Target, a plasmid stabilization protein from Hyphomicrobiales: MAAVVYSKRARADMLDLWLWIAEKNGPPIADTVIDRIEQRISSLERHPQMGPKRPDIARGARILVIERWLVLYTCDSDDVRIVRVIDGASDLRDIGWEE

Starting nanobody binder, numbered sequentially along its chain: QVQLVESGGGLVQPGGSLRLSCAASGIIFRFSDVGWYRQAPGKQRELVARSLSGGSTEYADSVKGRFTISRDNDKSTVYLQMNSLKPEDTAVYYCNIEQVYGGSLEYEESWGQGTQVTVSS

A model of the two together, with the target as the first chain:
Amino acid sequence: MAAVVYSKRARADMLDLWLWIAEKNGPPIADTVIDRIEQRISSLERHPQMGPKRPDIARGARILVIERWLVLYTCDSDDVRIVRVIDGASDLRDIGWEE
Amino acid sequence: QVQLVESGGGLVQPGGSLRLSCAASGIIFRFSDVGWYRQAPGKQRELVARSLSGGSTEYADSVKGRFTISRDNDKSTVYLQMNSLKPEDTAVYYCNIEQVYGGSLEYEESWGQGTQVTVSS
């Protein structure tokens, strides 16, 4: 099974998402949504290549679509690194690609 | 305001066990990296164990197999189970919590006041 590691930026993205949902819908709903996202991301442990390649974004980049959110990640040598978790309406050109 | 309350330290004989607790408030604990550091007299503070928000754990080589870090996100609490204690484990143990926010990647770090662990025959 692959190890799934969240980058510093991806962890910040998840916190920002939680805060945004909690402000609109309350903490219990925010927890539920984040749990669903984390569960889908955890599937990359068994299927690290399930997200389509996106070399137009960066070498080795892949994207996993979860509901309305996009998970940008890399997969190399059984290591999955979650780079970003962003709103699907985001302009990918404006997204910081830092690990 | 982030506050960290440590407990569970004390005096114990070699071979004994202690369980440290650190309860956090004023932060969204599930997204924080939390851990324990220690400082013996005349030494620099050193990492003992960390529990990353993503579930990974890290340990100093000197405590692997003897110490176990765990977290309870519902109680916003991190624990350190210390088994097979040795005199060299004598130190003040500090709880540490850190979180990075998005946008400008703001960094927050907080420390507890420390709890004394003394291993002596």

The structures and binding effects described here all come from prediction, not measurement.

## Variant 1: F31D, D33H, Y101N

What happens when the binder takes F31D and D33H in CDR1, with Y101N in CDR3?

Result: A predicted loss, so the starting design remains the template. In it, binder F31 rests against the target's hydrophobic M14, L15, W18 and I34, D33 forms a salt bridge with target R11, and Y101 touches target L15. The variant has no reliably modelled pose. Losing either the hydrophobic contacts or the charge pair could be responsible.

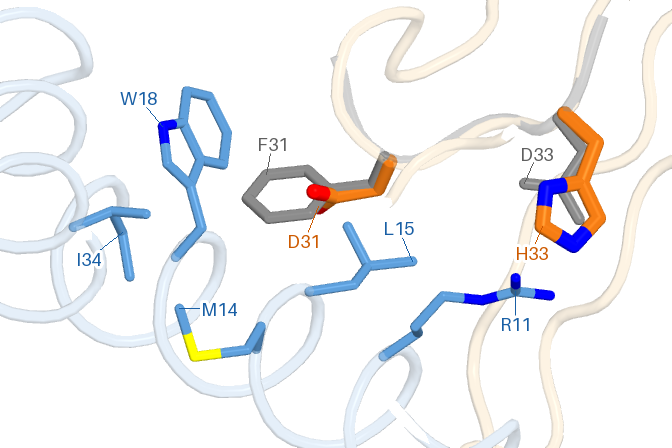
F31D and D33H are overlaid on the template pose near target R11, L15 and W18, with old side chains gray, new ones orange and target residues blue. In every panel, a dashed line is a polar contact in that particular model; some don't hold up in repeat predictions, and the text doesn't count them.

## Variant 2: F31Y

How does the binder respond to F31Y, which adds only a hydroxyl group?

Result: It is predicted to bind more weakly, and its placement becomes uncertain. Tyrosine keeps the ring, but the patch around target M14, L15, W18 and I34 may offer its hydroxyl neither room nor a hydrogen-bond partner. The template keeps F31.

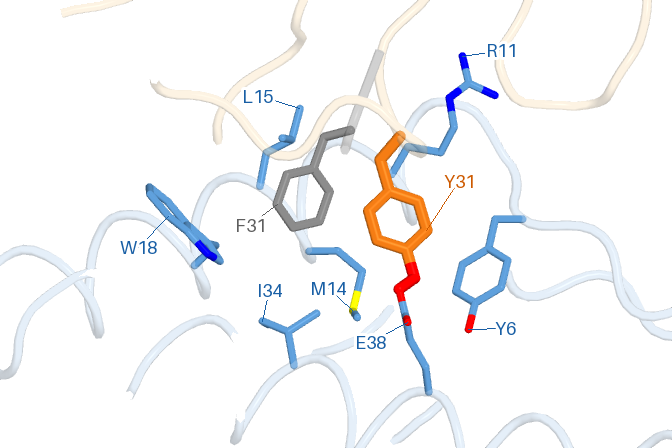
F31Y is shown with target M14, L15, W18 and I34.

## Variant 3: G102N

What does G102N do by adding a polar side chain to the binder's CDR3?

Result: Predicted binding is about the same, and the template stays. The backbone of binder G102 hydrogen-bonds to target D16. The variant's pose is too uncertain to tell whether that bond survives, but glycine does not appear essential here.

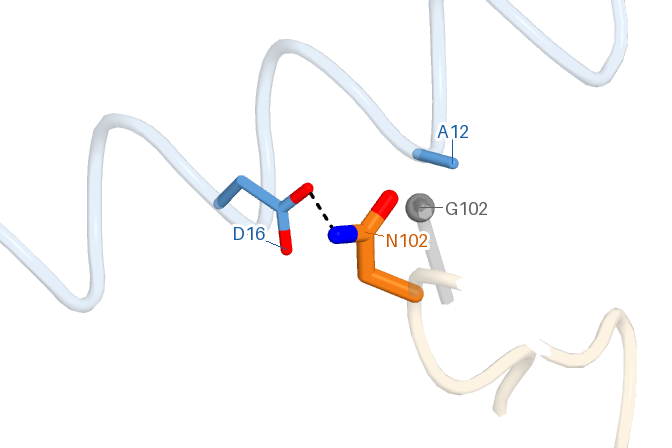
G102N appears beside target A12 and D16.

## Variant 4: I28E, D33Y, L105Q

How does the binder fare with I28E and D33Y in CDR1, plus L105Q in CDR3?

Result: The predicted effect is negative, and none is kept. In the template, binder I28 lies against target L15, W18 and L19, D33 pairs with target R11, and L105 leans on target R9. Bringing a charge to a hydrophobic surface while removing one from a salt bridge is plausibly costly, though no dependable pose shows this.

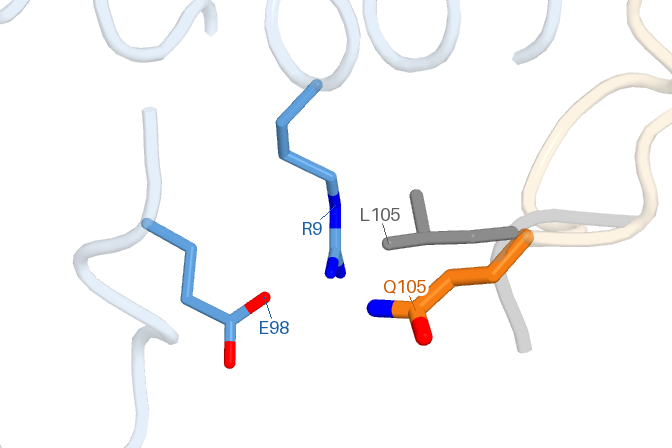
L105Q is overlaid on the template pose near target R9.

## Variant 5: Q99E

What follows from Q99E, which turns an amide in the binder's CDR3 into an acid?

Result: The variant is a poorer predicted binder and is dropped. Binder Q99 touches target L15, while the glutamate cannot be placed with confidence. Since the two side chains have nearly the same shape, the new charge is the likely cause, perhaps because it would sit beside a leucine.

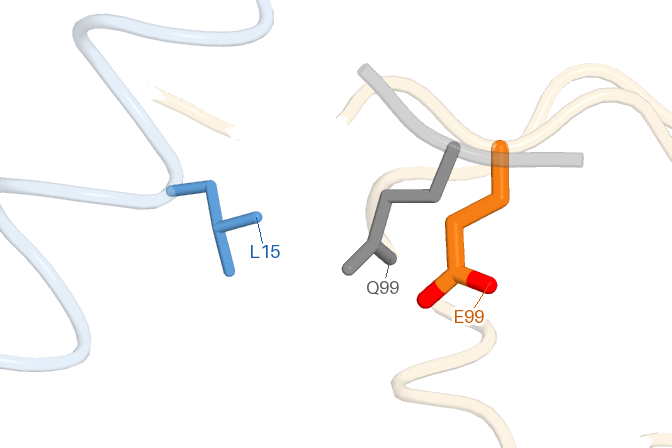
Q99E is shown next to target L15.

## Variant 6: I28T, Y101K, L105G

What is the combined effect of binder substitutions I28T in CDR1 and Y101K and L105G in CDR3?

Result: The predicted effect is roughly neutral, leaving the template unchanged. Binder T28 keeps contact with target L15 but loses W18 and L19. Binder K101 and G105 only graze the target, and Q99 leaves target L15. Meanwhile, binder V100 gains contact with target R11 and A12, and the G103 backbone hydrogen-bonds to target D16. These new contacts may offset those lost.

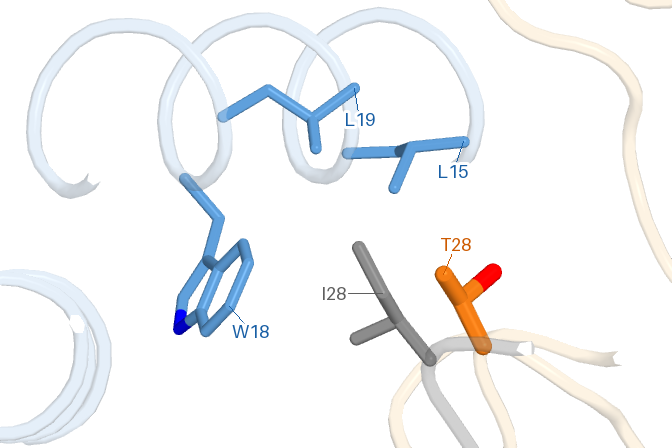
I28T is shown with target L15, W18 and L19.

## Variant 7: F31V, Y101I, G102H

Where do F31V in CDR1 and Y101I and G102H in CDR3 take the binder?

Result: To a predicted loss, so the template stands. No clear binding pose emerges. Valine is hydrophobic but may be too short to span target M14, L15, W18 and I34 as phenylalanine does. The CDR3 substitutions could also disturb the contacts with target L15 and D16.

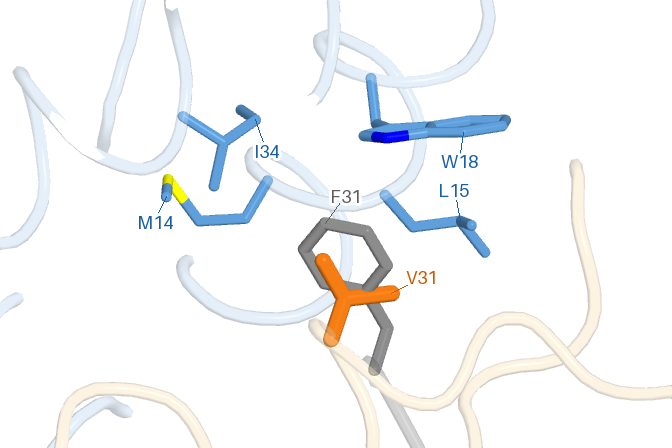
F31V appears with target M14, L15, W18 and I34.

## Variant 8: F31E, G102V, L105Q

What if the binder carries F31E in CDR1 alongside G102V and L105Q in CDR3?

Result: It is predicted to bind more weakly and is set aside. Glutamate would bring a charge to the target's hydrophobic patch, while the other substitutions alter residues that meet target D16 and R9. With the pose unresolved and the changes made together, the blame cannot be divided.

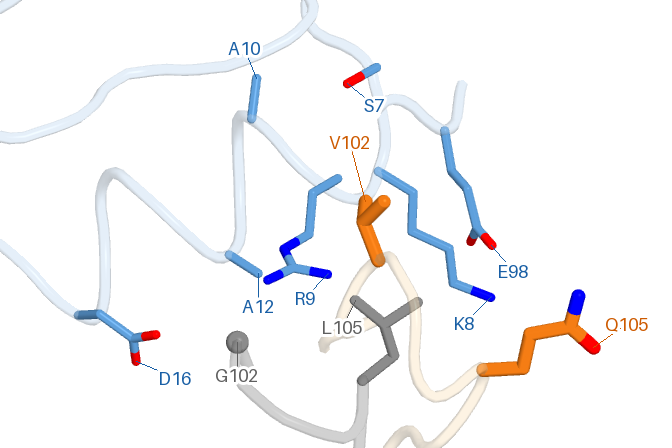
L105Q and G102V are overlaid on the template pose near target R9, A12 and D16.

## Variant 9: F31R

How does a positive charge in the binder's CDR1, introduced by F31R alone, compare?

Result: The predicted effect is negative, and F31 stays. The ring's contacts with target M14, L15, W18 and I34 give way to an uncertain pose. Together with F31Y, this suggests that the patch prefers a wholly nonpolar side chain.

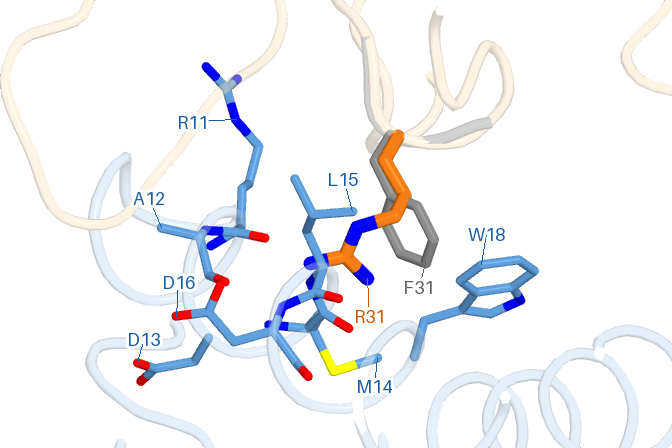
F31R is overlaid on the template pose near target R11, M14, L15 and W18.

## Variant 10: G54Y

What comes of G54Y, which places a large aromatic side chain in the binder's CDR2?

Result: A predicted gain, and this variant becomes the template. Binder G54 has no stable contact with the target, whereas Y54 lies against target Y6, R11, M14 and E38 and hydrogen-bonds to E38. The ring probably helps by covering surface that glycine cannot reach, and here a tyrosine hydroxyl finds a polar partner.

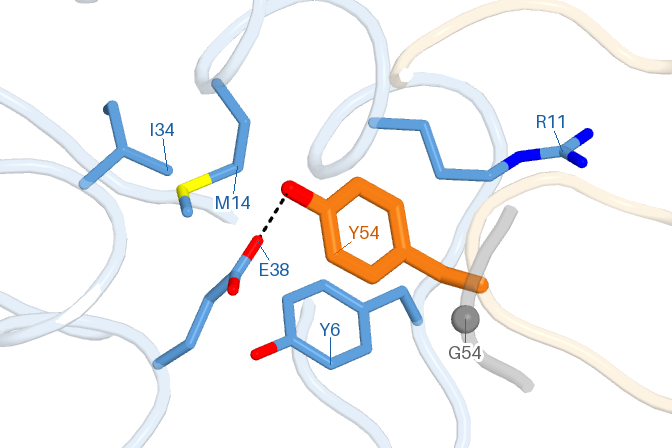
G54Y is shown with target Y6, R11, M14 and E38.

## Variant 11: G103N

Does G103N, in the binder's CDR3, change the prediction?

Result: Predicted binding is essentially level, and G103 is retained. In the current template its backbone hydrogen-bonds to target R9, while N103 makes no lasting contact. That particular bond therefore seems to contribute little.

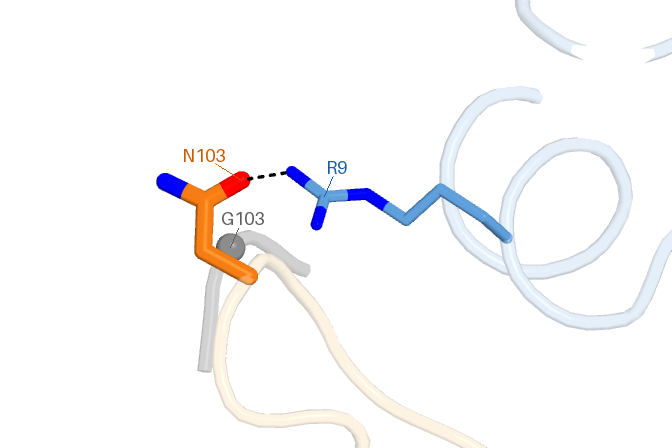
G103N appears near target R9.

## Variant 12: F31N, V100L, Y101F

How does the binder do with F31N in CDR1 and V100L and Y101F in CDR3?

Result: The predicted loss is large, and the template stays. The variant cannot be reliably positioned on the target. V100L and Y101F are conservative changes to residues touching target K8 and L15, respectively, whereas F31N puts a small polar amide at the hydrophobic patch. F31N is the likeliest cause, although it is not tested alone.

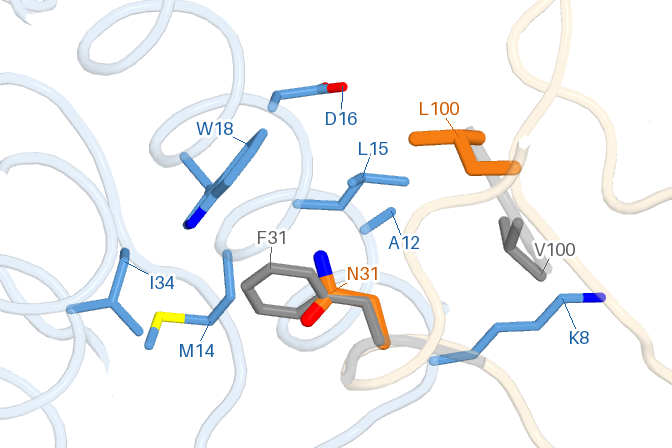
F31N and V100L are overlaid on the template pose near target K8, M14, L15, W18 and I34.

## Variant 13: G102P, L105G, Y107W

What happens when the binder's CDR3 takes G102P, L105G and Y107W together?

Result: The variant is predicted to bind more tightly, and all three enter the template. Binder P102 sits against target L15 and L19, and the backbone hydrogen bond to target D16 passes from position 102 to G103. Binder W107 keeps the tyrosine's contact with target K8 and adds R11. In exchange, G105 gives up target R9 and only brushes A12, while binder V100 and Y101 lose target K8 and L15, respectively.

Proline offers a nonpolar ring to the leucines, and tryptophan offers a broad face to long lysine and arginine side chains. Either may help, but the gain belongs to the set.

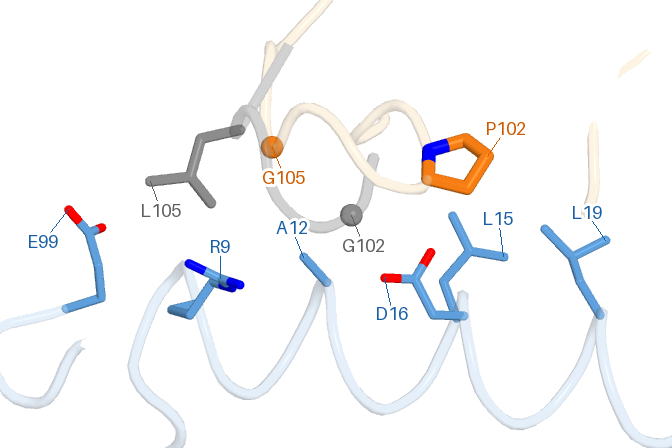
G102P and L105G are shown with target R9, A12, L15, D16 and L19.

## Variant 14: Y54G

With CDR3 remodelled, what does Y54G do by returning the binder's CDR2 to its starting sequence?

Result: It makes a poorer predicted binder, so Y54 stays. Glycine loses the contacts with target Y6, R11, M14 and E38, including the hydrogen bond. The tyrosine is thus favored with both versions of CDR3.

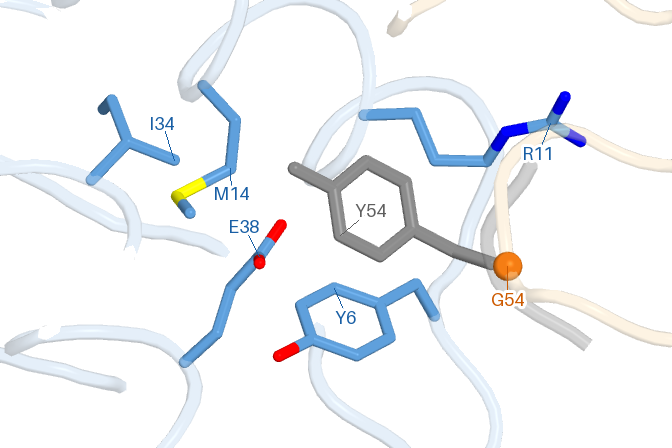
Y54G appears with target Y6, R11, M14 and E38.

## Variant 15: V100P

How does another proline in the binder's CDR3, from V100P, affect the design?

Result: The predicted effect is positive, and P100 joins the template. Binder V100 touches target A12, while P100 reaches both A12 and L15. Binder W107 also gains a hydrogen bond to the backbone of target K8. Because proline restricts backbone motion, it may hold the loop in a shape that fits the target helix.

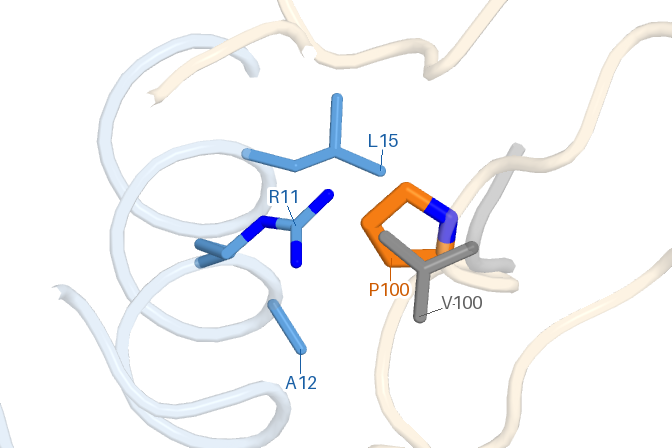
V100P is shown with target R11, A12 and L15.

## Variant 16: Q99N

What is the effect of Q99N, which shortens an amide side chain in the binder's CDR3?

Result: The variant is a better predicted binder and becomes the template. At this stage neither Q99 nor N99 makes a persistent contact with the target, so the contacts do not explain the gain.

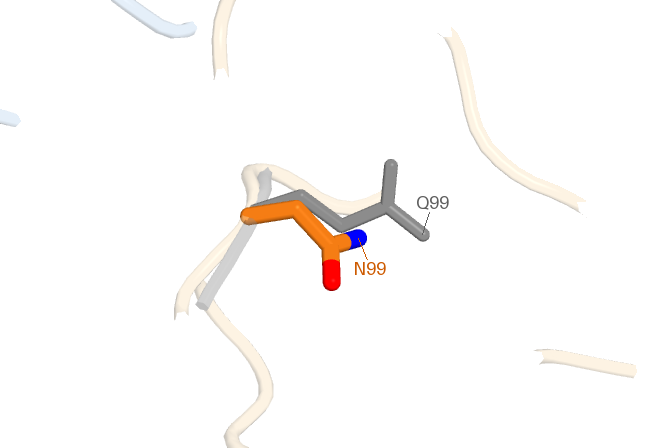
Q99N is shown with no target residue close enough to draw.

## Variant 17: V34A

What does trimming a side chain in the binder's CDR1 with V34A do?

Result: It brings a predicted gain and is kept. Neither V34 nor A34 steadily touches the target, but contacts shift elsewhere. Binder E98 forms a salt bridge with target K8, and binder Y54 gains target V5 while losing its packing and hydrogen bond with E38. The effect is probably indirect, with the smaller side chain letting nearby loops settle differently.

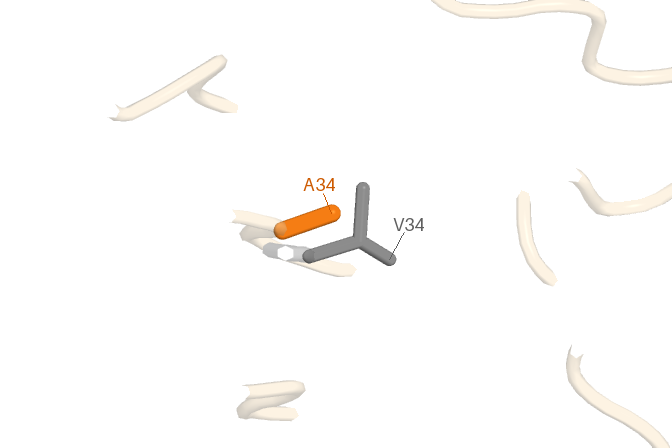
V34A is shown with no target residue near enough to include.

## The final design and what the target favors

Variant 17 is the best overall and a far better predicted binder than the starting design, with a confidently modelled interface. It carries V34A, G54Y, Q99N, V100P, G102P, L105G and Y107W.

Final sequence: QVQLVESGGGLVQPGGSLRLSCAASGIIFRFSDAGWYRQAPGKQRELVARSLSYGSTEYADSVKGRFTISRDNDKSTVYLQMNSLKPEDTAVYYCNIENPYPGSGEWEESWGQGTQVTVSS

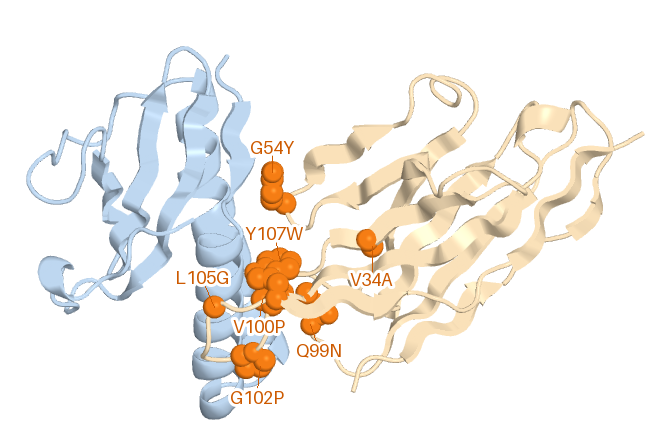
The final complex shows the target in pale blue and the binder in pale orange, with side chains that differ from the start as orange spheres.

The predictions favor nonpolar cover for target M14, L15, W18, L19 and I34. Phenylalanine at binder position 31 is central, supported by I28 and the prolines at 100 and 102. Aromatic side chains extend the interface, with binder Y54 against target V5, Y6 and R11, and binder W107 along target K8 and R11.

Around this core, the modelled charges are complementary. Binder R30 pairs with target D31, D35 and E38, binder D33 with target R11, and binder E98 with target K8, although no variant tests these pairs in isolation. The CDR3 backbone at G103 supplies a hydrogen bond to target D16.

The predictions disfavor a hydroxyl or charge at binder position 31, and every other replacement tried there is also part of a predicted loss. They likewise disfavor glycine at 54 and glutamate at 99. Away from direct contact, they favor a short neutral amide at 99 and a small alanine at 34, perhaps because these help position the loops that meet the target.